Substitutions in a nanobody against Immunity protein 35

The site on Immunity protein 35, from Nonomuraea, posed a mixed chemical problem. Acidic side chains lay beside nonpolar helix residues and a loop with accessible backbone, so a binder had to pair charges, cover hydrophobic surface and make main-chain hydrogen bonds within one footprint. All structures and outcomes here were computed rather than measured, so every effect on binding is a prediction.

Target sequence: MIGKERAEQVVRAYIADELSAVGEGLVVHDAVTVERPYGWFFTITTAEFVETGDPGTTYAGLGPVLVRRADGGLVEFDSMYTGEAAAEVYEEGL

Starting nanobody: QVQLVESGGGLVQAGGSLRLSCAASGSTKRFARMGWYRQAPGKQRELVAAIFLRGTTNYADSVKGRFTLSRDNAKNTVYLQMNSLKPEDTAVYYCNVVGRDEYWGQGTQVTVSS

Modelled complex:
């Protein structure tokens, strides 16, 4: 079992180690994190979007990611999903 | 200037196999999402399979267990292995890759005869 602070470390490592090959300036949009008893759905976007709200600064291909409480496993979701929608889809497959 | 080069389509008998590939060139960046869509005559384009950076895959229910999607990040290439093909798999298959922007291939015809 992991806490939110560890989960944030997991998603930051994912950004630094993997998404850096996709693009630069990517951060967790903390204000829209979706929490469930089984984990956290993090939204990743540009630092510029978080500051300005300009939709022209976002990336098309970035969906939310779930970090599971039980094992710290990271699950990627399609960019069509918000964190809330991803949670609904994930729960249907449980 | 991203270019998508699709290959592997064609005519095959029911029960047969095909392997589609799509190589993205003109960018050194990787894509967060790569995959395939298909469109049969008179129908809406539908997702066949998508694969993400860590290899997580989503498949349409109609192809689960028969199709396998994989990616080679070093070559910016995505592969669709299609086994146990059925006539209802007949369609134009479109490569799709998404990173900062979204790109589409021109399409490759797959025809499965009975």
């Amino acid at each position: 079992m992991i806490g939110k602070e560890r989960a944030e470390q997991v998603v930051r490592a994912y950004i630094a180690d993997e998404l850096s090959a996709v693009g630069e300036g990517l951060v967790v949009h903390d204000a829209v994190t979706v929490e469930r008893p089984y984990g956290w759905f993090f939204t990743i976007t540009t630092a510029e979007f978080v500051e300005t709200g300009d939709p022209g600064t976002t990336y098309a291909g970035l969906g939310p990611v779930l970090v599971r409480r039980a094992d710290g496993g990271l699950v990627e979701f399609d960019s069509m999903y918000t964190g809330e929608a991803a949670a609904e889809v994930y729960e249907e497959g449980l | 200037q991203v270019q998508l080069v699709e290959s592997g389509g064609g005519l095959v008998q029911a029960g047969g196999s095909l392997r589609l590939s799509c190589a993205a060139s003109g960018s050194t960046k990787r894509f967060a999402r790569m995959g395939w869509y298909r469109q049969a005559p008179g129908k809406q384009r539908e997702l066949v399979a998508a694969i993400f950076l860590r290899g997580t895959t989503n498949y349409a229910d109609s192809v689960k267990g028969r199709f396998t999607l994989s990616r080679d990040n070093a070559k910016n290439t995505v592969y669709l292995q299609m086994n146990s093909l059925k006539p209802e798999d007949t369609a134009v298959y479109y490569c799709n890759v998404v990173g900062r922007d979204e790109y589409w291939g021109q399409g490759t015809q797959v025809t499965v005869s009975s």

Numbering is sequential along each chain, with no antibody scheme. At the start, the binder's CDR1 lay against target A21 and V22 and reached D78. CDR2 spanned the target's Y14 to V22 helix and its L74 to D78 stretch, while CDR3 followed the target loop from Y59 to G61. Every substitution was made in the binder.

The first trial made L53G in CDR2, where leucine had packed against target L19 and V22 and shared a backbone hydrogen bond with E76. Once it was in the sequence, predicted affinity was far lower, and the starting design remained the running best. No reliable bound arrangement emerged. Glycine probably left nonpolar helix surface uncovered and loosened the loop.

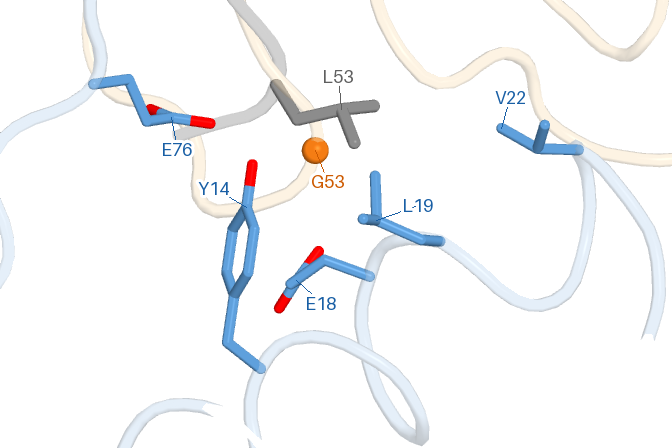
L53G beside target Y14, E18, L19, V22 and E76, with the old side chain gray, the new residue orange and target residues blue. The close-ups each come from a single predicted structure, whose polar contacts are dashed; a bond that most other predictions lack is treated as absent in the text.

Next came F31I in CDR1, at a phenylalanine that only grazed target V22. Checked computationally, it looked like a major downgrade and was dropped. The variant could not be placed with confidence. So slight a contact does not explain the loss, though the ring may have supported CDR1 from within.

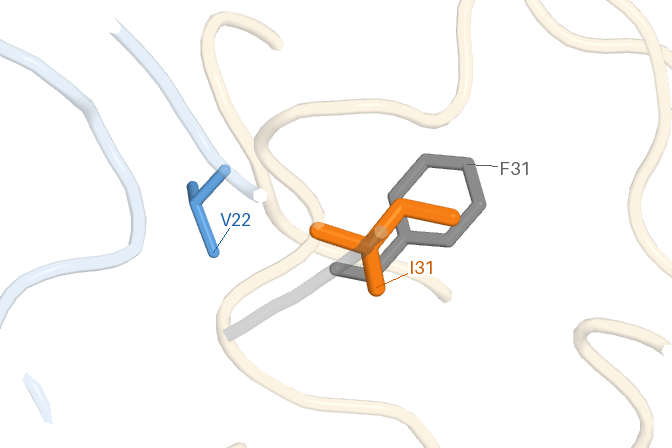
F31I near target V22, overlaid on the earlier design's pose.

F52W and L53I were tried together. The phenylalanine had rested on target E76, F77 and D78, and the leucine on L19 and V22. Carrying both, the binder was impaired in predicted binding relative to the running best, and neither was kept. Its position on the target was uncertain. Either the larger ring or isoleucine's branch near the backbone could have spoiled the fit.

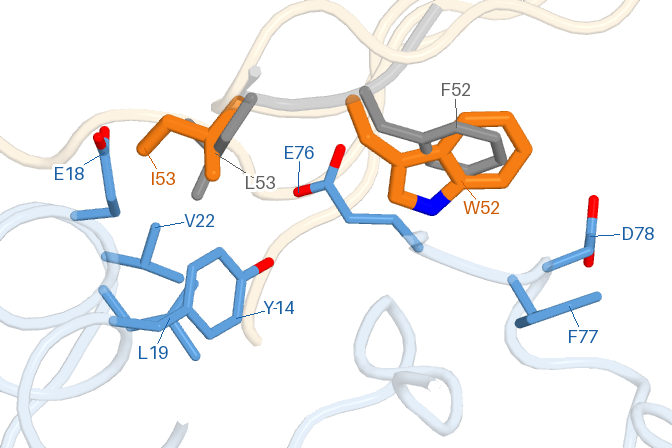
F52W and L53I with target Y14, E18, L19, V22 and E76 to D78.

R100L changed a CDR3 arginine that lay against target Y59 and made a main-chain hydrogen bond to A60. It badly hurt modelled binding and was discarded, having given no dependable complex. Leucine can make the same backbone bond, so the arginine's reach or polar tip presumably mattered.

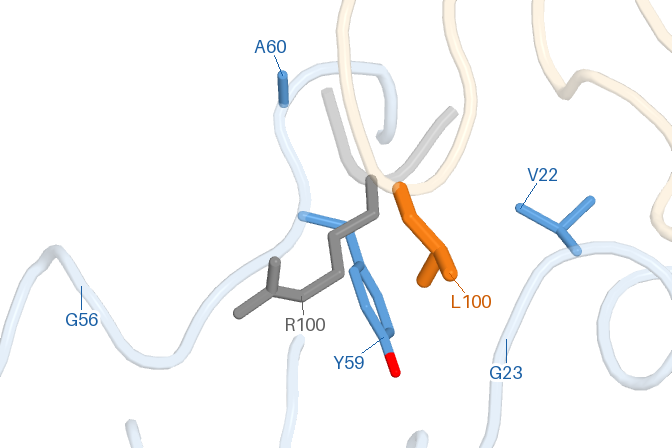
R100L near target V22, G23, G56, Y59 and A60.

R54K exchanged one positive residue for another in CDR2. The arginine had touched target Y14, E18, L74 and E76, with a salt bridge to E18 and a backbone hydrogen bond to E76. Against the target, it made for a better predicted binder and became the running best. Lysine retained the packing on Y14, E18 and E76 and the backbone bond. The L74 contact and salt bridge were absent from this model, and binder A32 eased away from target V22. These losses do not account for the gain.

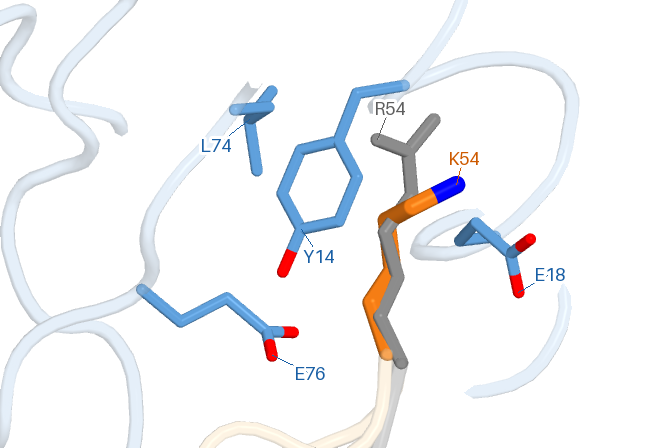
R54K among target Y14, E18, L74 and E76.

The following trial combined R30A and G99F. Binder R30 had packed on target A21 and bonded to its backbone, while G99 made main-chain hydrogen bonds with target A60 and G61. The computed result was much weaker binding, and the pair was set aside. No convincing pose was found. A phenyl ring could have obstructed the close approach of the two backbones, but the loss of the arginine may also have contributed.

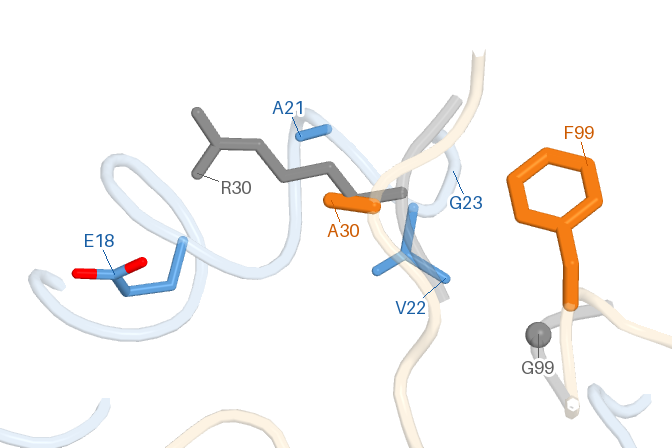
R30A and G99F overlaid on the earlier design's pose, with target E18, A21, V22 and G23.

A32P and V98A came next. The CDR1 alanine had only brushed target V22, G61 and L62, and the CDR3 valine had packed on A60 and G61. Once both were in the sequence, predicted affinity was higher, and this design became the running best. Proline settled against V22, G61 and L62, while A98 touched only A60. Binder R100 gained a hydrogen bond to the backbone of target G56, and L53 lost its packing on L19. Proline may have filled a nonpolar gap and stiffened CDR1, or the smaller alanine may have let CDR3 reseat; the trial did not separate them.

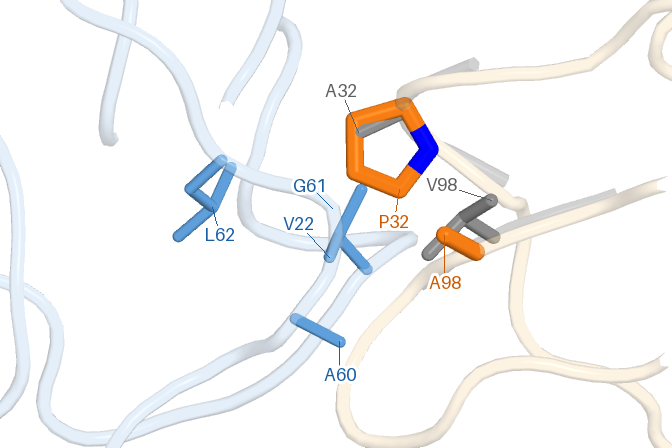
A32P and V98A with target V22, A60, G61 and L62.

K29A was paired with F52H. The CDR1 lysine had leaned on target V22, and the phenylalanine on E76 through D78. In silico, the pair looked like a severe downgrade, so the running best stood. The binding mode was unresolved. Both changes removed nonpolar surface, histidine being smaller and more polar than phenylalanine, and either could have been responsible.

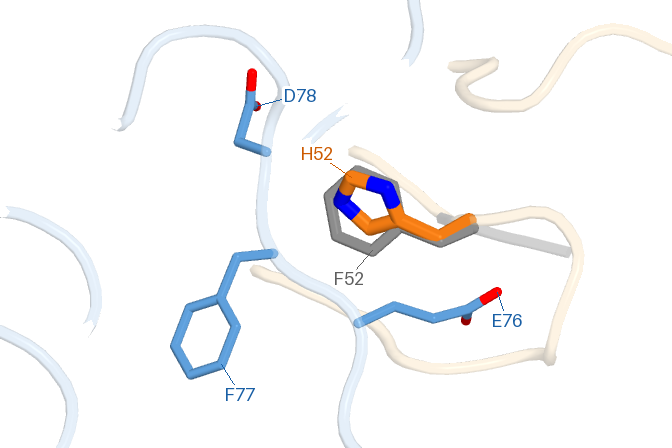
F52H beside target E76, F77 and D78, overlaid on the earlier design's pose.

F52R and T56Y altered the same phenylalanine and a CDR2 threonine that was then scarcely touching target E76. Carrying them, the binder was greatly impaired in predicted binding, and they went no further. There was no trustworthy complex to inspect. Positive charge might seem suited to E76 and D78, but arginine may have been a poor replacement for the ring's packing, or tyrosine may have crowded the strand.

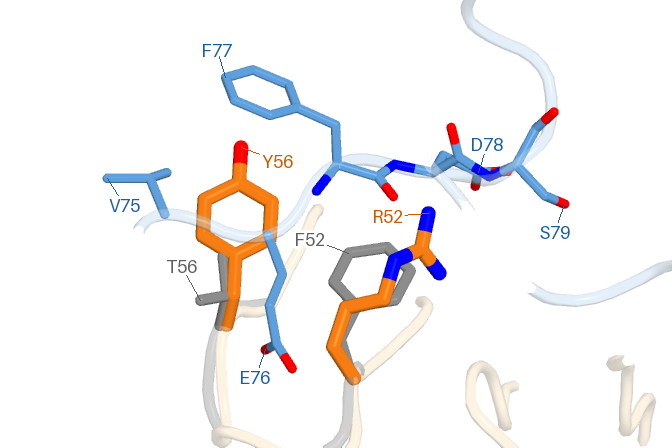
F52R and T56Y near target V75 to S79, overlaid on the earlier design's pose.

Another trial made R33T and R100G. Binder R33 had packed against target D78 and formed a salt bridge with it, while R100 contacted G56, Y59 and A60. Together they sharply hurt modelled binding and were rejected. The variant found no well-defined seat. Threonine could not supply the salt bridge, and glycine had no side chain to lay on Y59, so two anchors were probably weakened at once.

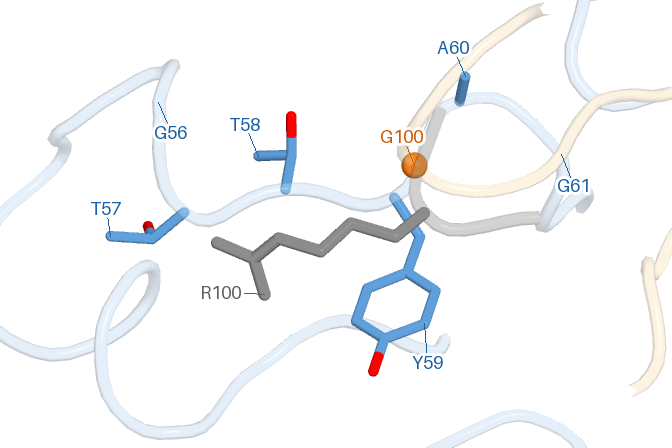
R100G along target G56 to G61, overlaid on the earlier design's pose.

L53M was then combined with K54R, a return to the original arginine. In the running best, L53 packed on target E18 and V22, and K54 touched Y14, E18 and E76, by now with a salt bridge to E18. Against the target, the pair made for a better predicted binder and became the running best. Methionine had the same partners as leucine. Arginine kept the salt bridge but packed only on Y14 and E76, and both backbone bonds to E76 survived. The contacts do not explain the gain. Flexible methionine may have fitted the helix better, or arginine may have suited the altered background.

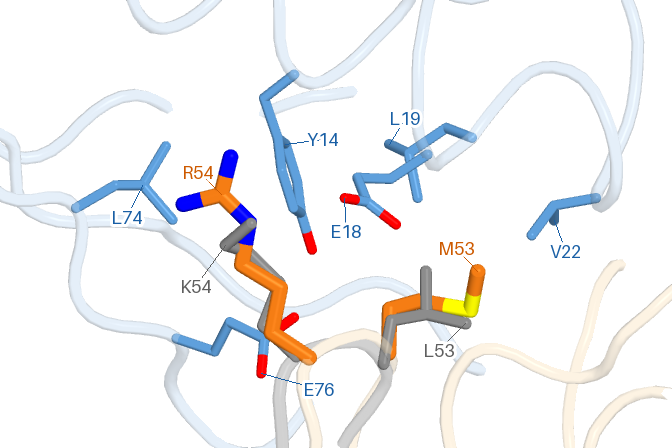
L53M and K54R with target Y14, E18, L19, V22, L74 and E76.

R33K and F52T replaced two residues that met at target D78. The arginine had formed the salt bridge and also touched G61, and the phenylalanine had covered E76 through D78. The calculation gave far weaker binding, and neither was retained. The pose was again unreliable. Lysine preserved the charge, which suggests that the missing ring, arginine's particular geometry, or both mattered.

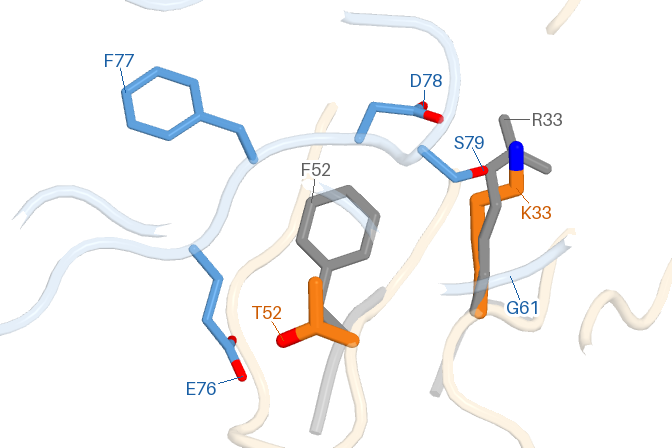
R33K and F52T near target G61 and E76 to S79, overlaid on the earlier design's pose.

F52Y accompanied R100G in the next trial. The phenylalanine still occupied its target patch, and the arginine now touched target T57 as well as G56, Y59 and A60. With both substitutions in the sequence, predicted affinity was much lower, and the running best was unchanged. No credible complex resulted. Since R100G had already appeared in a heavy loss, this said little about tyrosine's added hydroxyl.

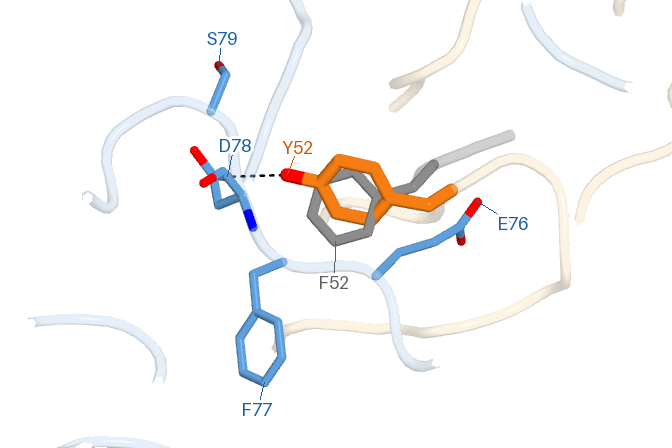
F52Y beside target E76, F77, D78 and S79.

K29E and A98M changed the lysine resting on target V22 and the alanine resting on A60. Checked by modelling, they looked like a large downgrade and were dropped. Glutamate only skimmed target A21, V22 and Y59, while methionine still touched just A60. Binder P32 gained contact with target Y59, and R54 with L74. Reversing a charge near an acidic target may have been costly, as may adding bulk that found no new partner.

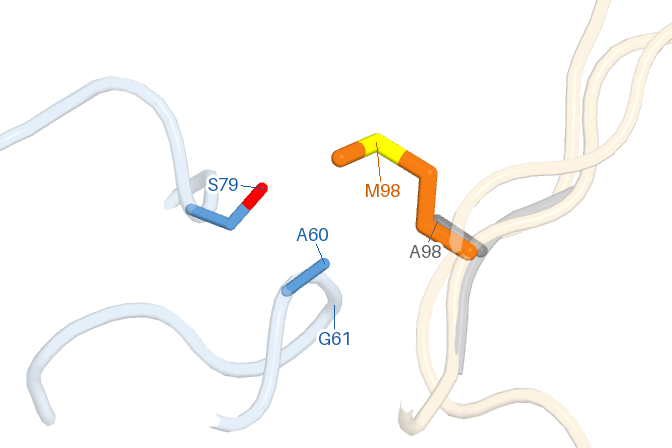
A98M near target A60, G61 and S79.

P32F and R100P replaced the proline on target V22, G61 and L62 and the arginine along the G56 to A60 loop. Carrying both, the binder was about level with the running best in predicted binding and did not displace it. Phenylalanine kept proline's partners and added target L19, L26 and Y59. P100 packed on V22 and Y59 and held the backbone bond to A60, but lost G56 and T57. Elsewhere, binder M53 and T56 gained packing on target L19 and E76 respectively, while R30 lost A21 and R33 lost its packing on D78. Broader nonpolar contact seemingly balanced the losses.

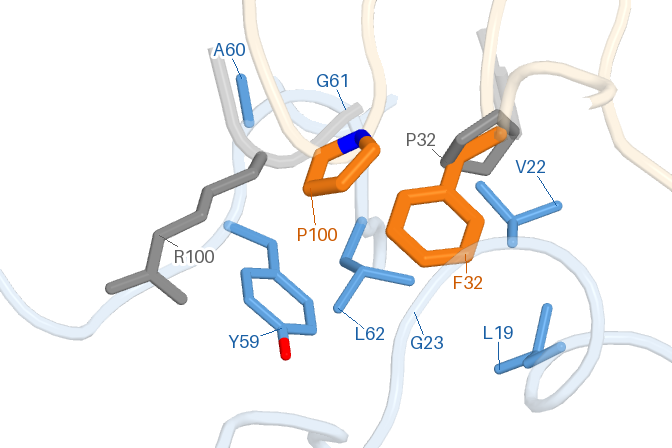
P32F and R100P with target L19, V22, G23 and Y59 to L62.

R100V, alone, replaced the arginine contacting target G56, T57, Y59 and A60. It greatly hurt predicted binding and was not kept. Valine preserved the Y59 packing and A60 backbone bond, and binder R54 picked up target L74, but the G56 and T57 contacts disappeared. A short nonpolar side chain apparently could not replace arginine's reach along the loop.

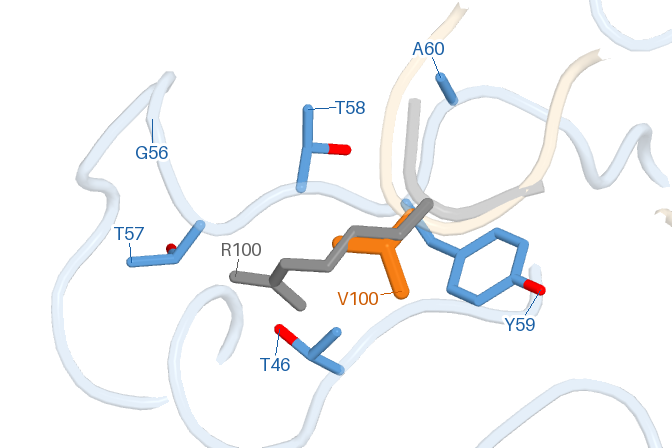
R100V near target T46 and G56 to A60.

R100P was also tried alone, against those same arginine contacts. It made for a worse predicted binder, and the running best stood. Proline likewise kept Y59 and A60 while losing G56 and T57. Binder P32 gained target Y59, M53 gained L19, and R54 bonded to the backbone of L74, but R33 lost its packing on D78 and T56 its hydrogen bond to E76. Proline's rigidity may explain why it cost less than valine. Comparison with the earlier pair suggested that P32F had offset this penalty.

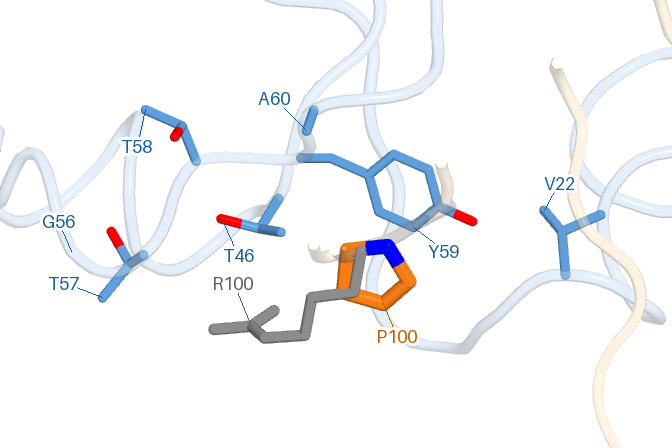
R100P near target V22, T46 and G56 to A60.

The best design overall carried A32P, L53M and V98A, with position 54 back at arginine. It was predicted to bind far better than the start, although its modelled interface was only moderately confident.

Final nanobody: QVQLVESGGGLVQAGGSLRLSCAASGSTKRFPRMGWYRQAPGKQRELVAAIFMRGTTNYADSVKGRFTLSRDNAKNTVYLQMNSLKPEDTAVYYCNVAGRDEYWGQGTQVTVSS

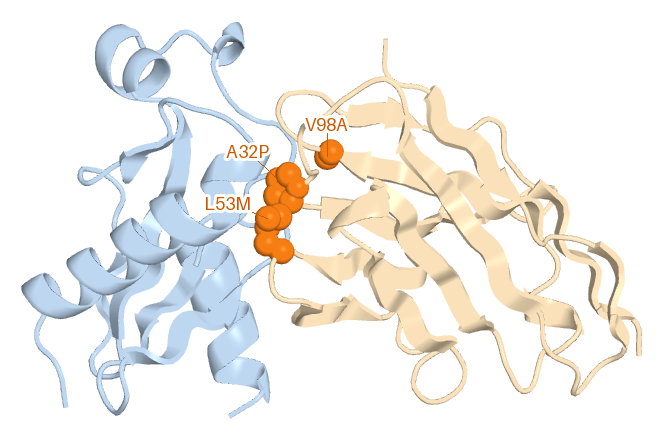
The whole final complex, with the target pale blue, the binder pale orange and side chains that differ from the start as orange spheres.

The predictions favor nonpolar cover around target V22, supplied by proline at binder position 32 and a substantial side chain such as methionine at 53, with the stem of K29 alongside. Phenylalanine at 32 deserves a test on its own. For the acidic residues, they favor binder R33 opposite target D78 and arginine or lysine at 54 opposite E18. Binder F52 is best retained over target E76 to D78: every variant replacing it lost ground, although each carried a second substitution.

Along the target loop, the models favor a small residue at binder position 98, glycine at 99 and arginine at 100, preserving backbone bonds to target A60 and G61 and the reach to G56. They also support keeping the backbone bonds from binder R30 to target A21 and from CDR2 to E76. The clearest changes to avoid are glycine at 53, isoleucine at 31 and nonpolar replacements for R100 on their own. Paired trials also argue, less firmly, against negative charge at 29 and added bulk at 56, 98 or 99.